A surface that mixes exposed charges with small hydrocarbon patches sets a binder a difficult chemical problem. Every polar group it buries needs a partner to replace the water lost, and every nonpolar patch needs a side chain of matching shape. The surface here belongs to an EfeO-type cupredoxin-like domain-containing protein from Actinomycetota, and the binder is an antibody Fv. All structures and binding outcomes below come from computation, and none has been measured.

Target sequence: MKIRKCTGIVMAALLLISCGGSAEKKAVAPPMDGVVRVTTYDSQKFDAEMYEAEEGLVKIEYLLDGFQSHTLVIEGMEDDFKLEVGDEKTALGEIELKAGRYILYCDIAGHRTSGMEAKLLVS

Starting Fv: VH: QVQLKESGPGLVAPSQSLSITCTVSGFSLTGYFDNWIRQPPGKGLEWLGMIFGGGNAFYNSALKSRLSITKDNSKSQVFLKMNSLQTDDTARYYCAREYYDGGGDDTAEYWGQGTLVTVSA VL: DIQMTQTTSSLSASLGDRVTISCRASHDIRKFLNWYQQKPDGTLKLLIYYAKKLASGVPSRFSGSGSGTDYSLTISNLEQEDVATYFCQQDYGTAWTFGGGTKLEIK

Here is the predicted structure of the unmutated complex.
Amino acid sequence: MKIRKCTGIVMAALLLISCGGSAEKKAVAPPMDGVVRVTTYDSQKFDAEMYEAEEGLVKIEYLLDGFQSHTLVIEGMEDDFKLEVGDEKTALGEIELKAGRYILYCDIAGHRTSGMEAKLLVS
Amino acid sequence: QVQLKESGPGLVAPSQSLSITCTVSGFSLTGYFDNWIRQPPGKGLEWLGMIFGGGNAFYNSALKSRLSITKDNSKSQVFLKMNSLQTDDTARYYCAREYYDGGGDDTAEYWGQGTLVTVSA
Amino acid sequence: DIQMTQTTSSLSASLGDRVTISCRASHDIRKFLNWYQQKPDGTLKLLIYYAKKLASGVPSRFSGSGSGTDYSLTISNLEQEDVATYFCQQDYGTAWTFGGGTKLEIK
Repeated sequence: MKIRKCTGIVMAALLLISCGGSAEKKAVAPPMDGVVRVTTYDSQKFDAEMYEAEEGLVKIEYLLDGFQSHTLVIEGMEDDFKLEVGDEKTALGEIELKAGRYILYCDIAGHRTSGMEAKLLVS
Repeated sequence: QVQLKESGPGLVAPSQSLSITCTVSGFSLTGYFDNWIRQPPGKGLEWLGMIFGGGNAFYNSALKSRLSITKDNSKSQVFLKMNSLQTDDTARYYCAREYYDGGGDDTAEYWGQGTLVTVSA
Repeated sequence: DIQMTQTTSSLSASLGDRVTISCRASHDIRKFLNWYQQKPDGTLKLLIYYAKKLASGVPSRFSGSGSGTDYSLTISNLEQEDVATYFCQQDYGTAWTFGGGTKLEIK
């Protein structure tokens, strides 16, 4: 199998890229230190219900394992932070966060209520 | 004035189901979670589960098979259902709402007064 | 699950005293530790969150400290209205767990 249309969605890490049919599977590298990785799917869920970060400049890597477009926002900070995946399978962003608890969600209509919300614990 | 109030059946027979409603008033913000907690007479507090503002619920793993938490945001209500009640499910049942403003320092939490549910033949 | 232990189940003190209530977590909870007051009528109120932050409307004679697995609540200048049971609780994960409580009485 070979990877044909799996484009450079890898920003600073190796990604598991699954291309259908005869496509070659690519191993996904572990998250880099200090980067919060959130993976999302066509099933309209995140890979975890809770994520952790250190206080300060929080770096978030958003990965799509699938084809459906999704966003990632922080409740109350939607104007300051938004990532989008779909045609691009990876997005990177960063935001300054104080220690505390935050809500991550997808703002596409119906996706939050389908399960696309999680906690982010910053300490 | 944020207020939470639990409304439940008071007395329930064993093997029946419990339904409790938490009604929230004076709250118009969106960054929150709702929790259910119970306390058997003379004992400590046991978390039952939580529900996100978007309606996704998570449960105490020991009780998950008997619990359902749902909500109706249009009525500002959160619902607890527990199936297959036994006498050791006798407790005061509380709802609590956690608020986060997305900026860190202004966490607030509001509790209902609790409602006593007695499971007795 | 993260277990929370309050080894002192009851405590008796005089008005004006300073009392300290301890709480230990089975795992590092990264200061995601809350303190609650339960009055004799069953009313529950958040006192302290994130180990040491004072909740709105709580008197400044209440304070919290700790990190990692070891936490404490201090009540300075004890008043009659402080007769209650005090619970620690972790909210590090999705699930909450509570300590067994410490009942405070005035002698």

Antibody residues are marked HC for the heavy chain or LC for the light chain and are numbered sequentially along each, while unmarked residues belong to the target. The site consists largely of strands, where Glu52, Arg101, Glu117 and Lys119 lie alongside Ile103 and Leu121, with Glu49 and Glu75 in loops. Each mutant is built on, and compared with, the working design, which is the best one found up to that point.

The first mutant has isoleucine in place of HC Phe52, a CDR-H2 residue that packs against Glu117, Ala118 and Lys119. This mutation is likely to be highly detrimental to binding, and the starting Fv remains the working design. No reliable model of the complex emerges. Both side chains are hydrophobic, so the difference may be one of shape: a branched chain cannot lie along the strand as a flat ring does.

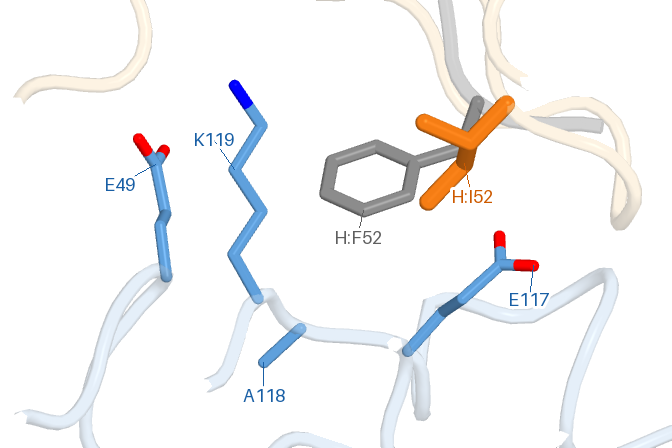
Isoleucine in place of HC Phe52 near Glu117, Ala118 and Lys119, with the old side chain in gray, the new one in orange and target residues in blue. These views use one predicted model apiece and draw its polar contacts as dashes; some don't hold up in repeat predictions, and the text doesn't count them.

The next mutant has arginine in place of both HC Gly53 in CDR-H2 and LC Lys53 in CDR-L2, which only graze Glu117 and Ala99, respectively. The predicted effect is to strengthen binding, and both arginines enter the working design. HC Arg53 forms a salt bridge with Glu75, despite lying close to the like charge of Arg112, and LC Arg53 hydrogen-bonds to the backbone of Ala99. Arginine's reach plausibly turns marginal positions into useful ones, though the credit cannot be divided between them.

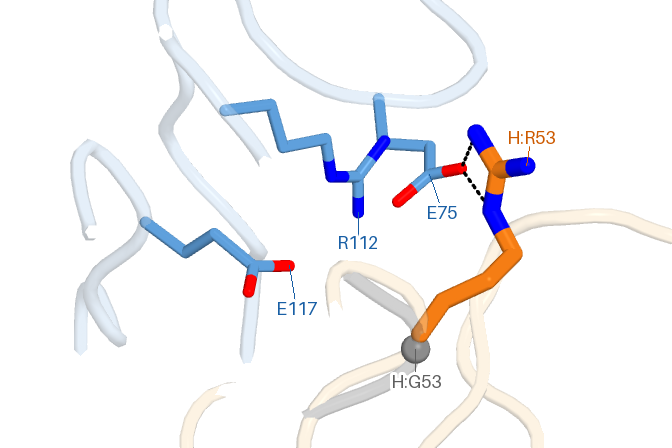
Arginine in place of HC Gly53, with Glu75, Arg112 and Glu117.

Now take isoleucine in place of LC Arg30. This CDR-L1 arginine pairs with Glu52 in the starting complex but merely brushes Ser123 in the working design. The mutant looks, in the model, like a much worse binder and is set aside. The isoleucine does pack against Ser123, so the contacts do not explain the loss. Removing a positive charge near Glu52 is one possible cause.

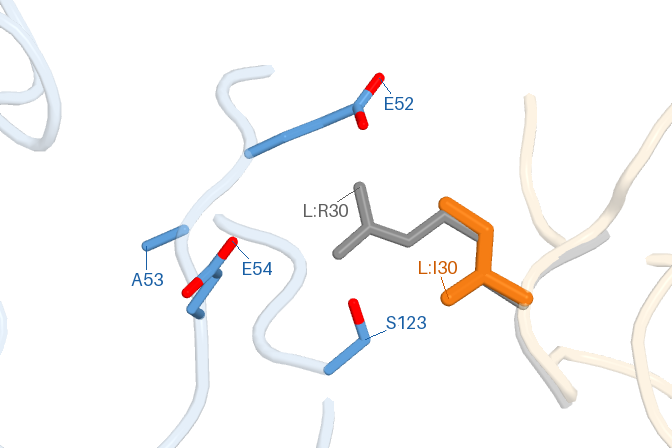
Isoleucine in place of LC Arg30, with Glu52, Glu54 and Ser123.

Serine is next put in place of both HC Thr30, which hydrogen-bonds to Glu75 from CDR-H1, and LC Arg53, which bonds to the Ala99 backbone. The pair is likely to be detrimental to binding and is not kept. HC Ser30 hardly reaches Glu75, and LC Ser53 has no persistent contact with the target. Either lost bond could account for the decline, and a hydroxyl alone evidently does not guarantee a hydrogen bond.

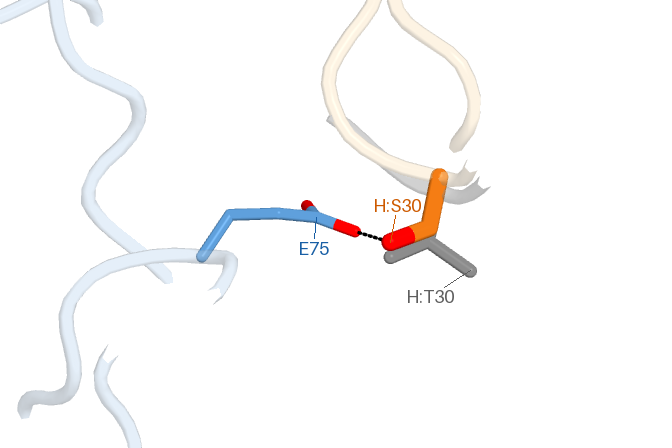
Serine in place of HC Thr30, with Glu75.

Another mutant has tyrosine in place of HC Phe52, on the strand from Glu117 to Lys119, and arginine in place of LC Tyr50, which rests on Ala99 from CDR-L2. Together they are predicted to weaken binding greatly, and neither is adopted. HC Tyr52 keeps the same packing partners, but LC Arg50 only skims Ala99 and its surroundings, and LC Thr94 stops packing on Glu49. The lost LC ring is the more visible defect, although the added HC hydroxyl may also carry a cost.

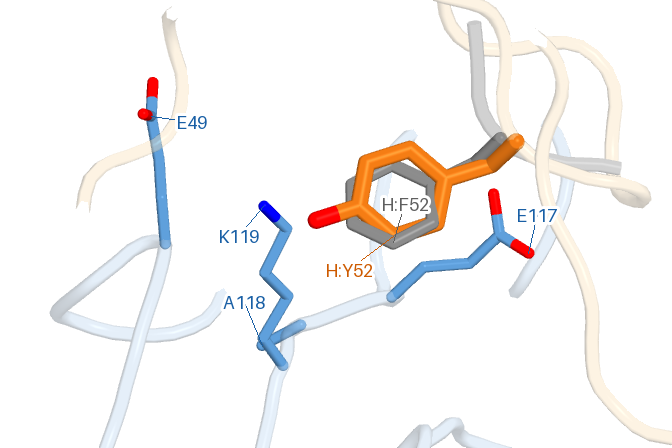
Tyrosine in place of HC Phe52, with Glu117, Ala118 and Lys119.

Phenylalanine in place of LC Tyr92 removes only a hydroxyl. The CDR-L3 tyrosine hydrogen-bonds to Glu52 and packs against both Glu52 and Leu121. This mutant looks like a worse binder by prediction, so the tyrosine stays. The new ring still lies on Glu52, but the hydrogen bond and the Leu121 packing are gone. Farther off, HC Arg53 loses its salt bridge and HC Asn56 its bonds to Arg112 and Glu117, suggesting that the hydroxyl helps seat the whole Fv.

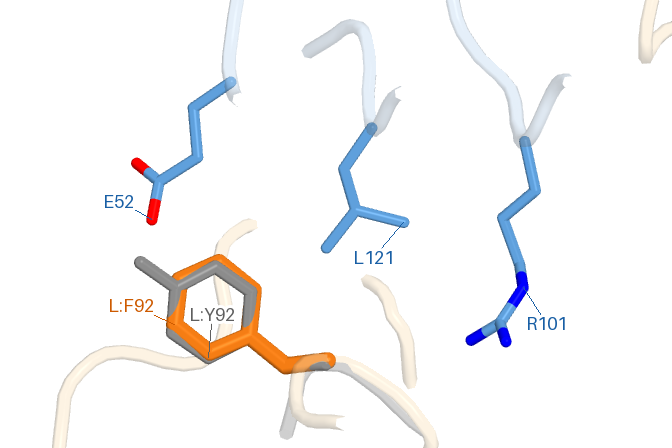
Phenylalanine in place of LC Tyr92, with Glu52, Arg101 and Leu121.

Glycine in place of LC Arg30 strips away the side chain that brushes Ser123. The mutation is likely to be very detrimental to binding and is dropped. Glycine also grazes Ser123, while HC Asn56 loses its bond to the Gly115 backbone, hardly enough to explain the result. Since isoleucine fares as poorly, the missing ingredient is more probably charge or polar reach than bulk.

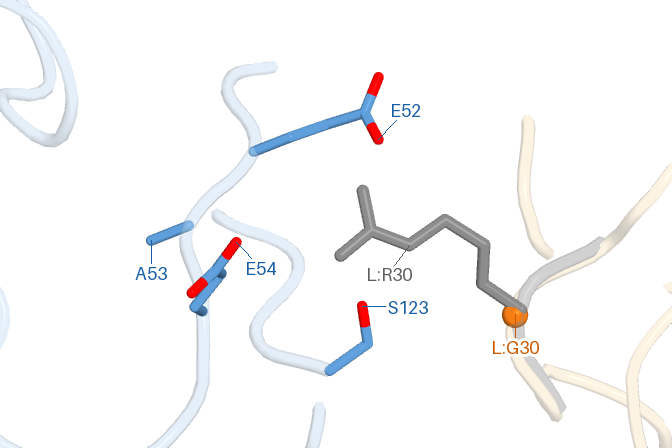
Glycine in place of LC Arg30, with Glu52, Glu54 and Ser123.

Consider threonine in place of HC Asn56, with methionine in place of LC Asp91. The CDR-H2 asparagine hydrogen-bonds to Glu117 and to the backbones of Arg112 and Gly115, while the CDR-L3 aspartate packs on Arg101 and bonds to it through its own backbone. The computed effect is to weaken binding, and the working design stands. The threonine engages only Glu117 and the methionine only packs on Arg101, although HC Phe52 gains contact with Ile103. The added packing apparently fails to repay the lost polar contacts.

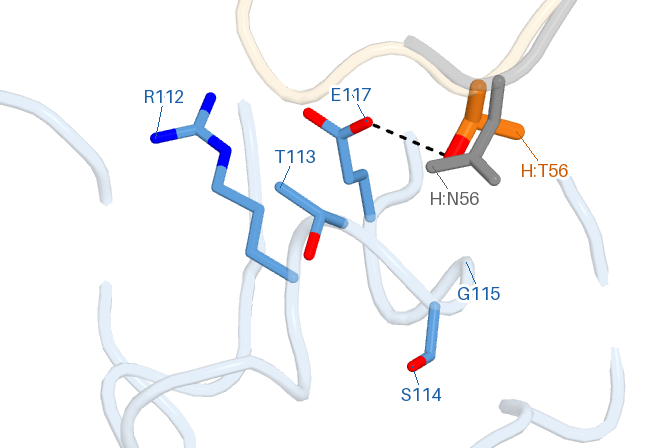
Threonine in place of HC Asn56, with Arg112, Gly115 and Glu117.

The same positions next receive arginine in place of HC Asn56 and tryptophan in place of LC Asp91, again disturbing the contacts around Glu117 and Arg101. This mutant looks like neither a better nor a worse binder in the model, and it is not carried forward. HC Arg56 packs along Glu49, Gly115 and Glu117 and hydrogen-bonds to the last, while LC Trp91 covers Arg101 and Leu121. Neighboring contacts rearrange, with HC Phe33 gaining Arg101 and LC Phe32 losing it. Broader packing seems to offset what is surrendered, so neither original residue is irreplaceable.

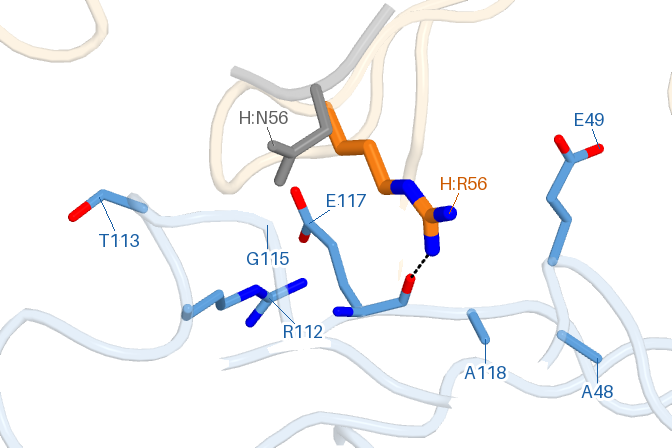
Arginine in place of HC Asn56, with Glu49, Gly115 and Glu117.

The following mutant has glutamate in place of HC Phe33, which packs on Lys119 from CDR-H1, and arginine in place of HC Gly54, whose backbone bonds to Glu117. The combination is likely to be severely detrimental to binding and is discarded. The model cannot place the Fv with confidence. Each new charge appears complementary on paper, but glutamate may be too costly to bury, or the glycine's position may leave no room for arginine.

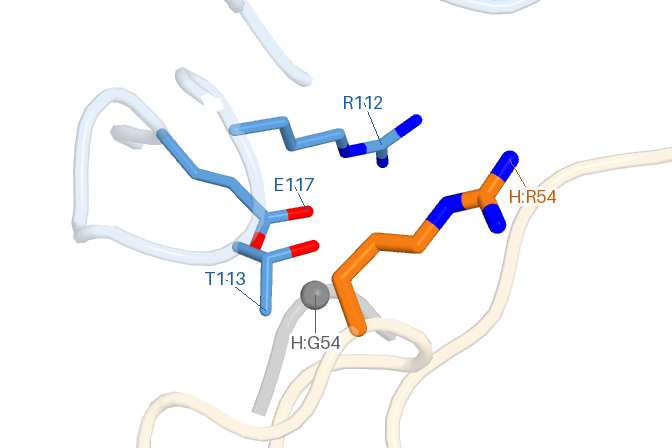
Arginine in place of HC Gly54, with Arg112, Thr113 and Glu117.

Leucine in place of HC Phe33 alters the residue packed on Lys119 and nothing else. The predicted effect is to strengthen binding, and the leucine joins the working design. It makes only glancing contact with Lys119, while LC Tyr50 gains packing on Ser123. The contacts explain little here, but a smaller hydrophobic side chain may let the rest of the Fv settle more comfortably.

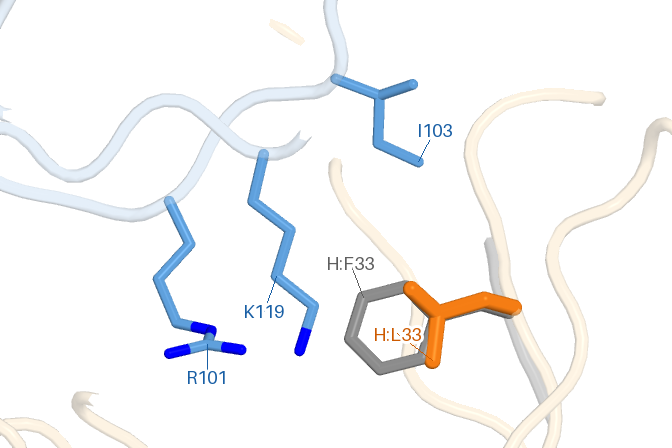
Leucine in place of HC Phe33, with Arg101, Ile103 and Lys119.

Next comes lysine in place of HC Asn56, which bonds to Arg112, Gly115 and Glu117, with glutamate in place of LC Asp91, now salt-bridged to Arg101. The mutant looks like a far worse binder by prediction and is not retained. It yields no dependable bound structure. Length alone is an unlikely cause, since the larger arginine and tryptophan were tolerated together before the leucine was introduced. These flexible chains may instead misplace their charges while offering no flat packing surface in return.

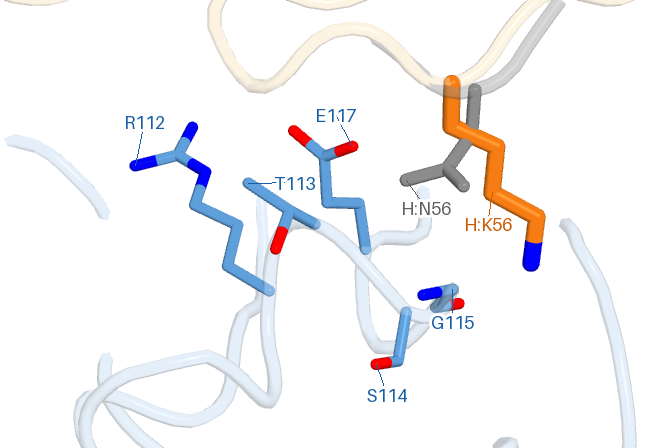
Lysine in place of HC Asn56, overlaid on the earlier design's pose, with Arg112, Gly115 and Glu117.

Another pair puts serine in place of HC Tyr32, which grazes Ile103 from CDR-H1, and glycine in place of HC Asp105, which packs on and salt-bridges to Lys98 from CDR-H3. These mutations are likely to be beneficial for binding, and both pass into the working design. HC Ser32 hydrogen-bonds to Glu75 as HC Thr30 lets go of it, and the HC Gly105 backbone bonds to Tyr102. HC Phe52 gains packing on Ile103 and HC Arg53 on Glu75, while HC Glu98 loses its salt bridge to Arg101. A closer fit seems to outweigh the lost ion pairs, though neither mutation is tested alone.

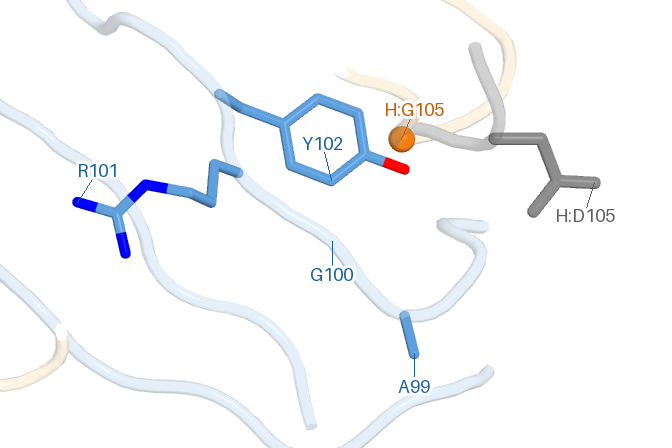
Glycine in place of HC Asp105, with the old binder overlaid on the new pose, beside Ala99, Arg101 and Tyr102.

Threonine is then put in place of HC Ser32, the partner of Glu75, and aspartate in place of HC Tyr100. This CDR-H3 tyrosine hydrogen-bonds to Arg101 and packs across Arg101, Tyr102 and Ile103. The modelled effect is to weaken binding, and the working design is unchanged. The threonine bonds to Arg101 instead, and the aspartate scarcely contacts Glu75. Salt bridges form from HC Glu98 to Arg101 and from HC Asp106 to Lys98, but they apparently cannot replace the packing lost here and at LC Phe32 and LC Tyr50.

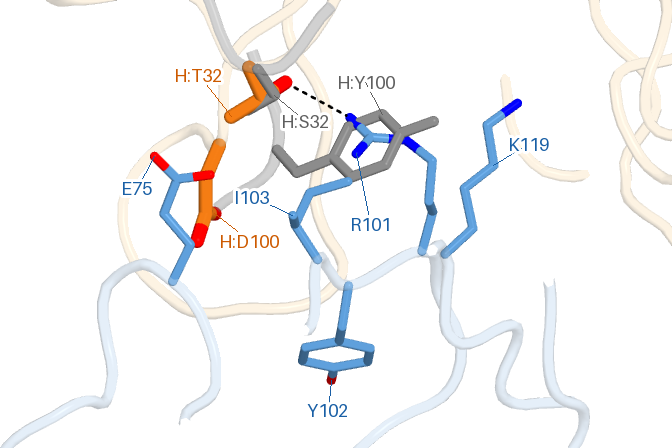
Aspartate in place of HC Tyr100 and threonine in place of HC Ser32, with Glu75, Arg101, Tyr102 and Ile103.

Now take arginine in place of HC Phe52, whose ring covers Ile103 as well as Glu117 to Lys119, and leucine in place of HC Gly105, whose backbone bonds to Tyr102. The mutant looks like a much worse binder in the model and is left behind. No credible complex is obtained. Arginine would bring a charge onto hydrocarbon beside Lys119, and leucine could obstruct the close backbone approach, so either may be responsible.

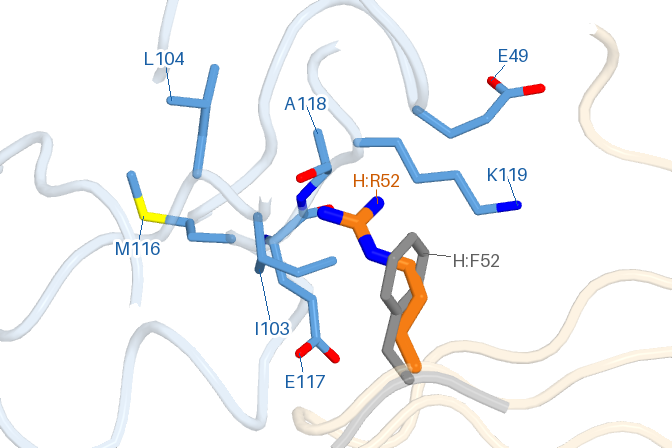
Arginine in place of HC Phe52, overlaid on the earlier design's pose, with Ile103, Glu117, Ala118 and Lys119.

Glutamate in place of HC Tyr100 and tyrosine in place of LC Asp91 alter residues that both pack on Arg101, the former with a hydrogen bond and the latter with a salt bridge. The exchange is likely to be strongly detrimental to binding and is not adopted. The Fv finds no well-defined position on the target. Because an earlier mutant tolerates a ring at LC 91, and both mutants with an acid at HC 100 decline, suspicion falls on the loss of HC Tyr100, without proof.

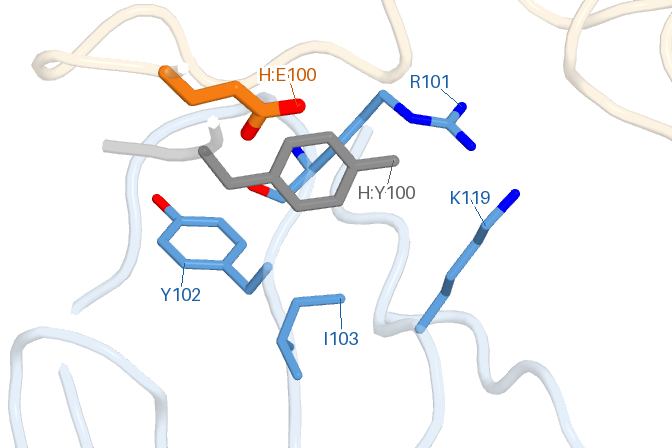
Glutamate in place of HC Tyr100, overlaid on the earlier design's pose, with Arg101, Tyr102 and Ile103.

A further mutant has isoleucine in place of HC Gly55, which grazes Glu117 from CDR-H2, and aspartate in place of HC Gly103, which grazes Met77 and Tyr102 from CDR-H3. The predicted effect is to weaken binding sharply, so both glycines stay. Neither new side chain holds a contact with the target, the Fv shifts, and HC Asn56 loses its bonds to Arg112 and Glu117. One or both glycines probably permit a loop shape that other residues resist.

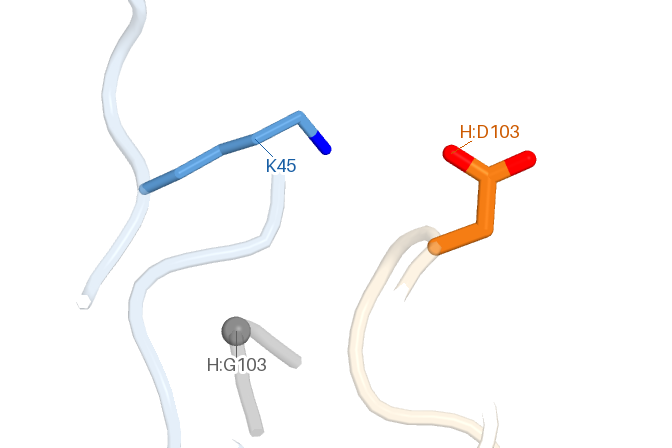
Aspartate in place of HC Gly103, with the old binder overlaid on the new pose and Lys45 of the target.

The best design overall carries HC Ser32, HC Leu33, HC Arg53, HC Gly105 and LC Arg53. It is predicted to bind far better than the starting Fv, and its interface is modelled with confidence.

Final Fv: VH: QVQLKESGPGLVAPSQSLSITCTVSGFSLTGSLDNWIRQPPGKGLEWLGMIFRGGNAFYNSALKSRLSITKDNSKSQVFLKMNSLQTDDTARYYCAREYYDGGGGDTAEYWGQGTLVTVSA VL: DIQMTQTTSSLSASLGDRVTISCRASHDIRKFLNWYQQKPDGTLKLLIYYAKRLASGVPSRFSGSGSGTDYSLTISNLEQEDVATYFCQQDYGTAWTFGGGTKLEIK

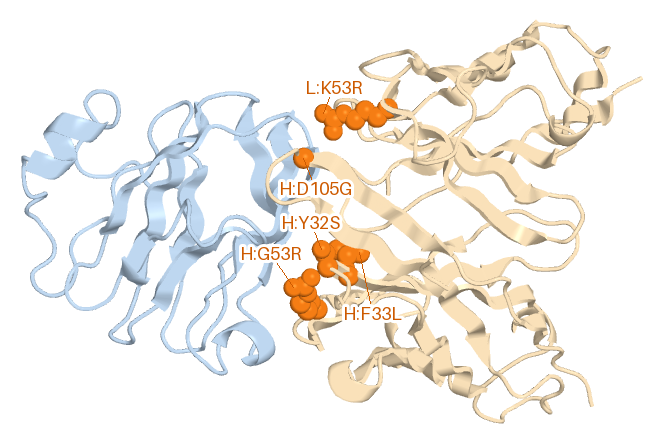
The final complex, with the target in pale blue, the Fv in pale orange and the side chains that differ from the start as orange spheres.

For this target, the predictions favor an aromatic core. Phenylalanine at HC 52 covers Ile103 and the strand from Glu117 to Lys119, and tyrosine at HC 100 lies across Arg101 to Ile103. LC Phe32 and LC Tyr50 extend the cover toward Leu121, Ser123 and Ala99, while LC 92 needs tyrosine's hydroxyl for Glu52. At HC 33, leucine is preferred to a ring.

Around that core, the predictions favor well-placed polar groups: HC Ser32 and HC Arg53 at Glu75, LC Arg53 at the Ala99 backbone, and LC Arg30, which in the final model reaches Glu52 and Ser123. Asparagine at HC 56 and aspartate at LC 91 suit Glu117 and Arg101, with arginine and tryptophan together a comparable alternative. Glycine is the safer choice at HC 54, 55, 103 and 105, although the evidence comes from paired mutations. The changes to avoid are trading core rings for charged or branched side chains, removing LC Arg30, and adding a charge merely because its opposite lies nearby.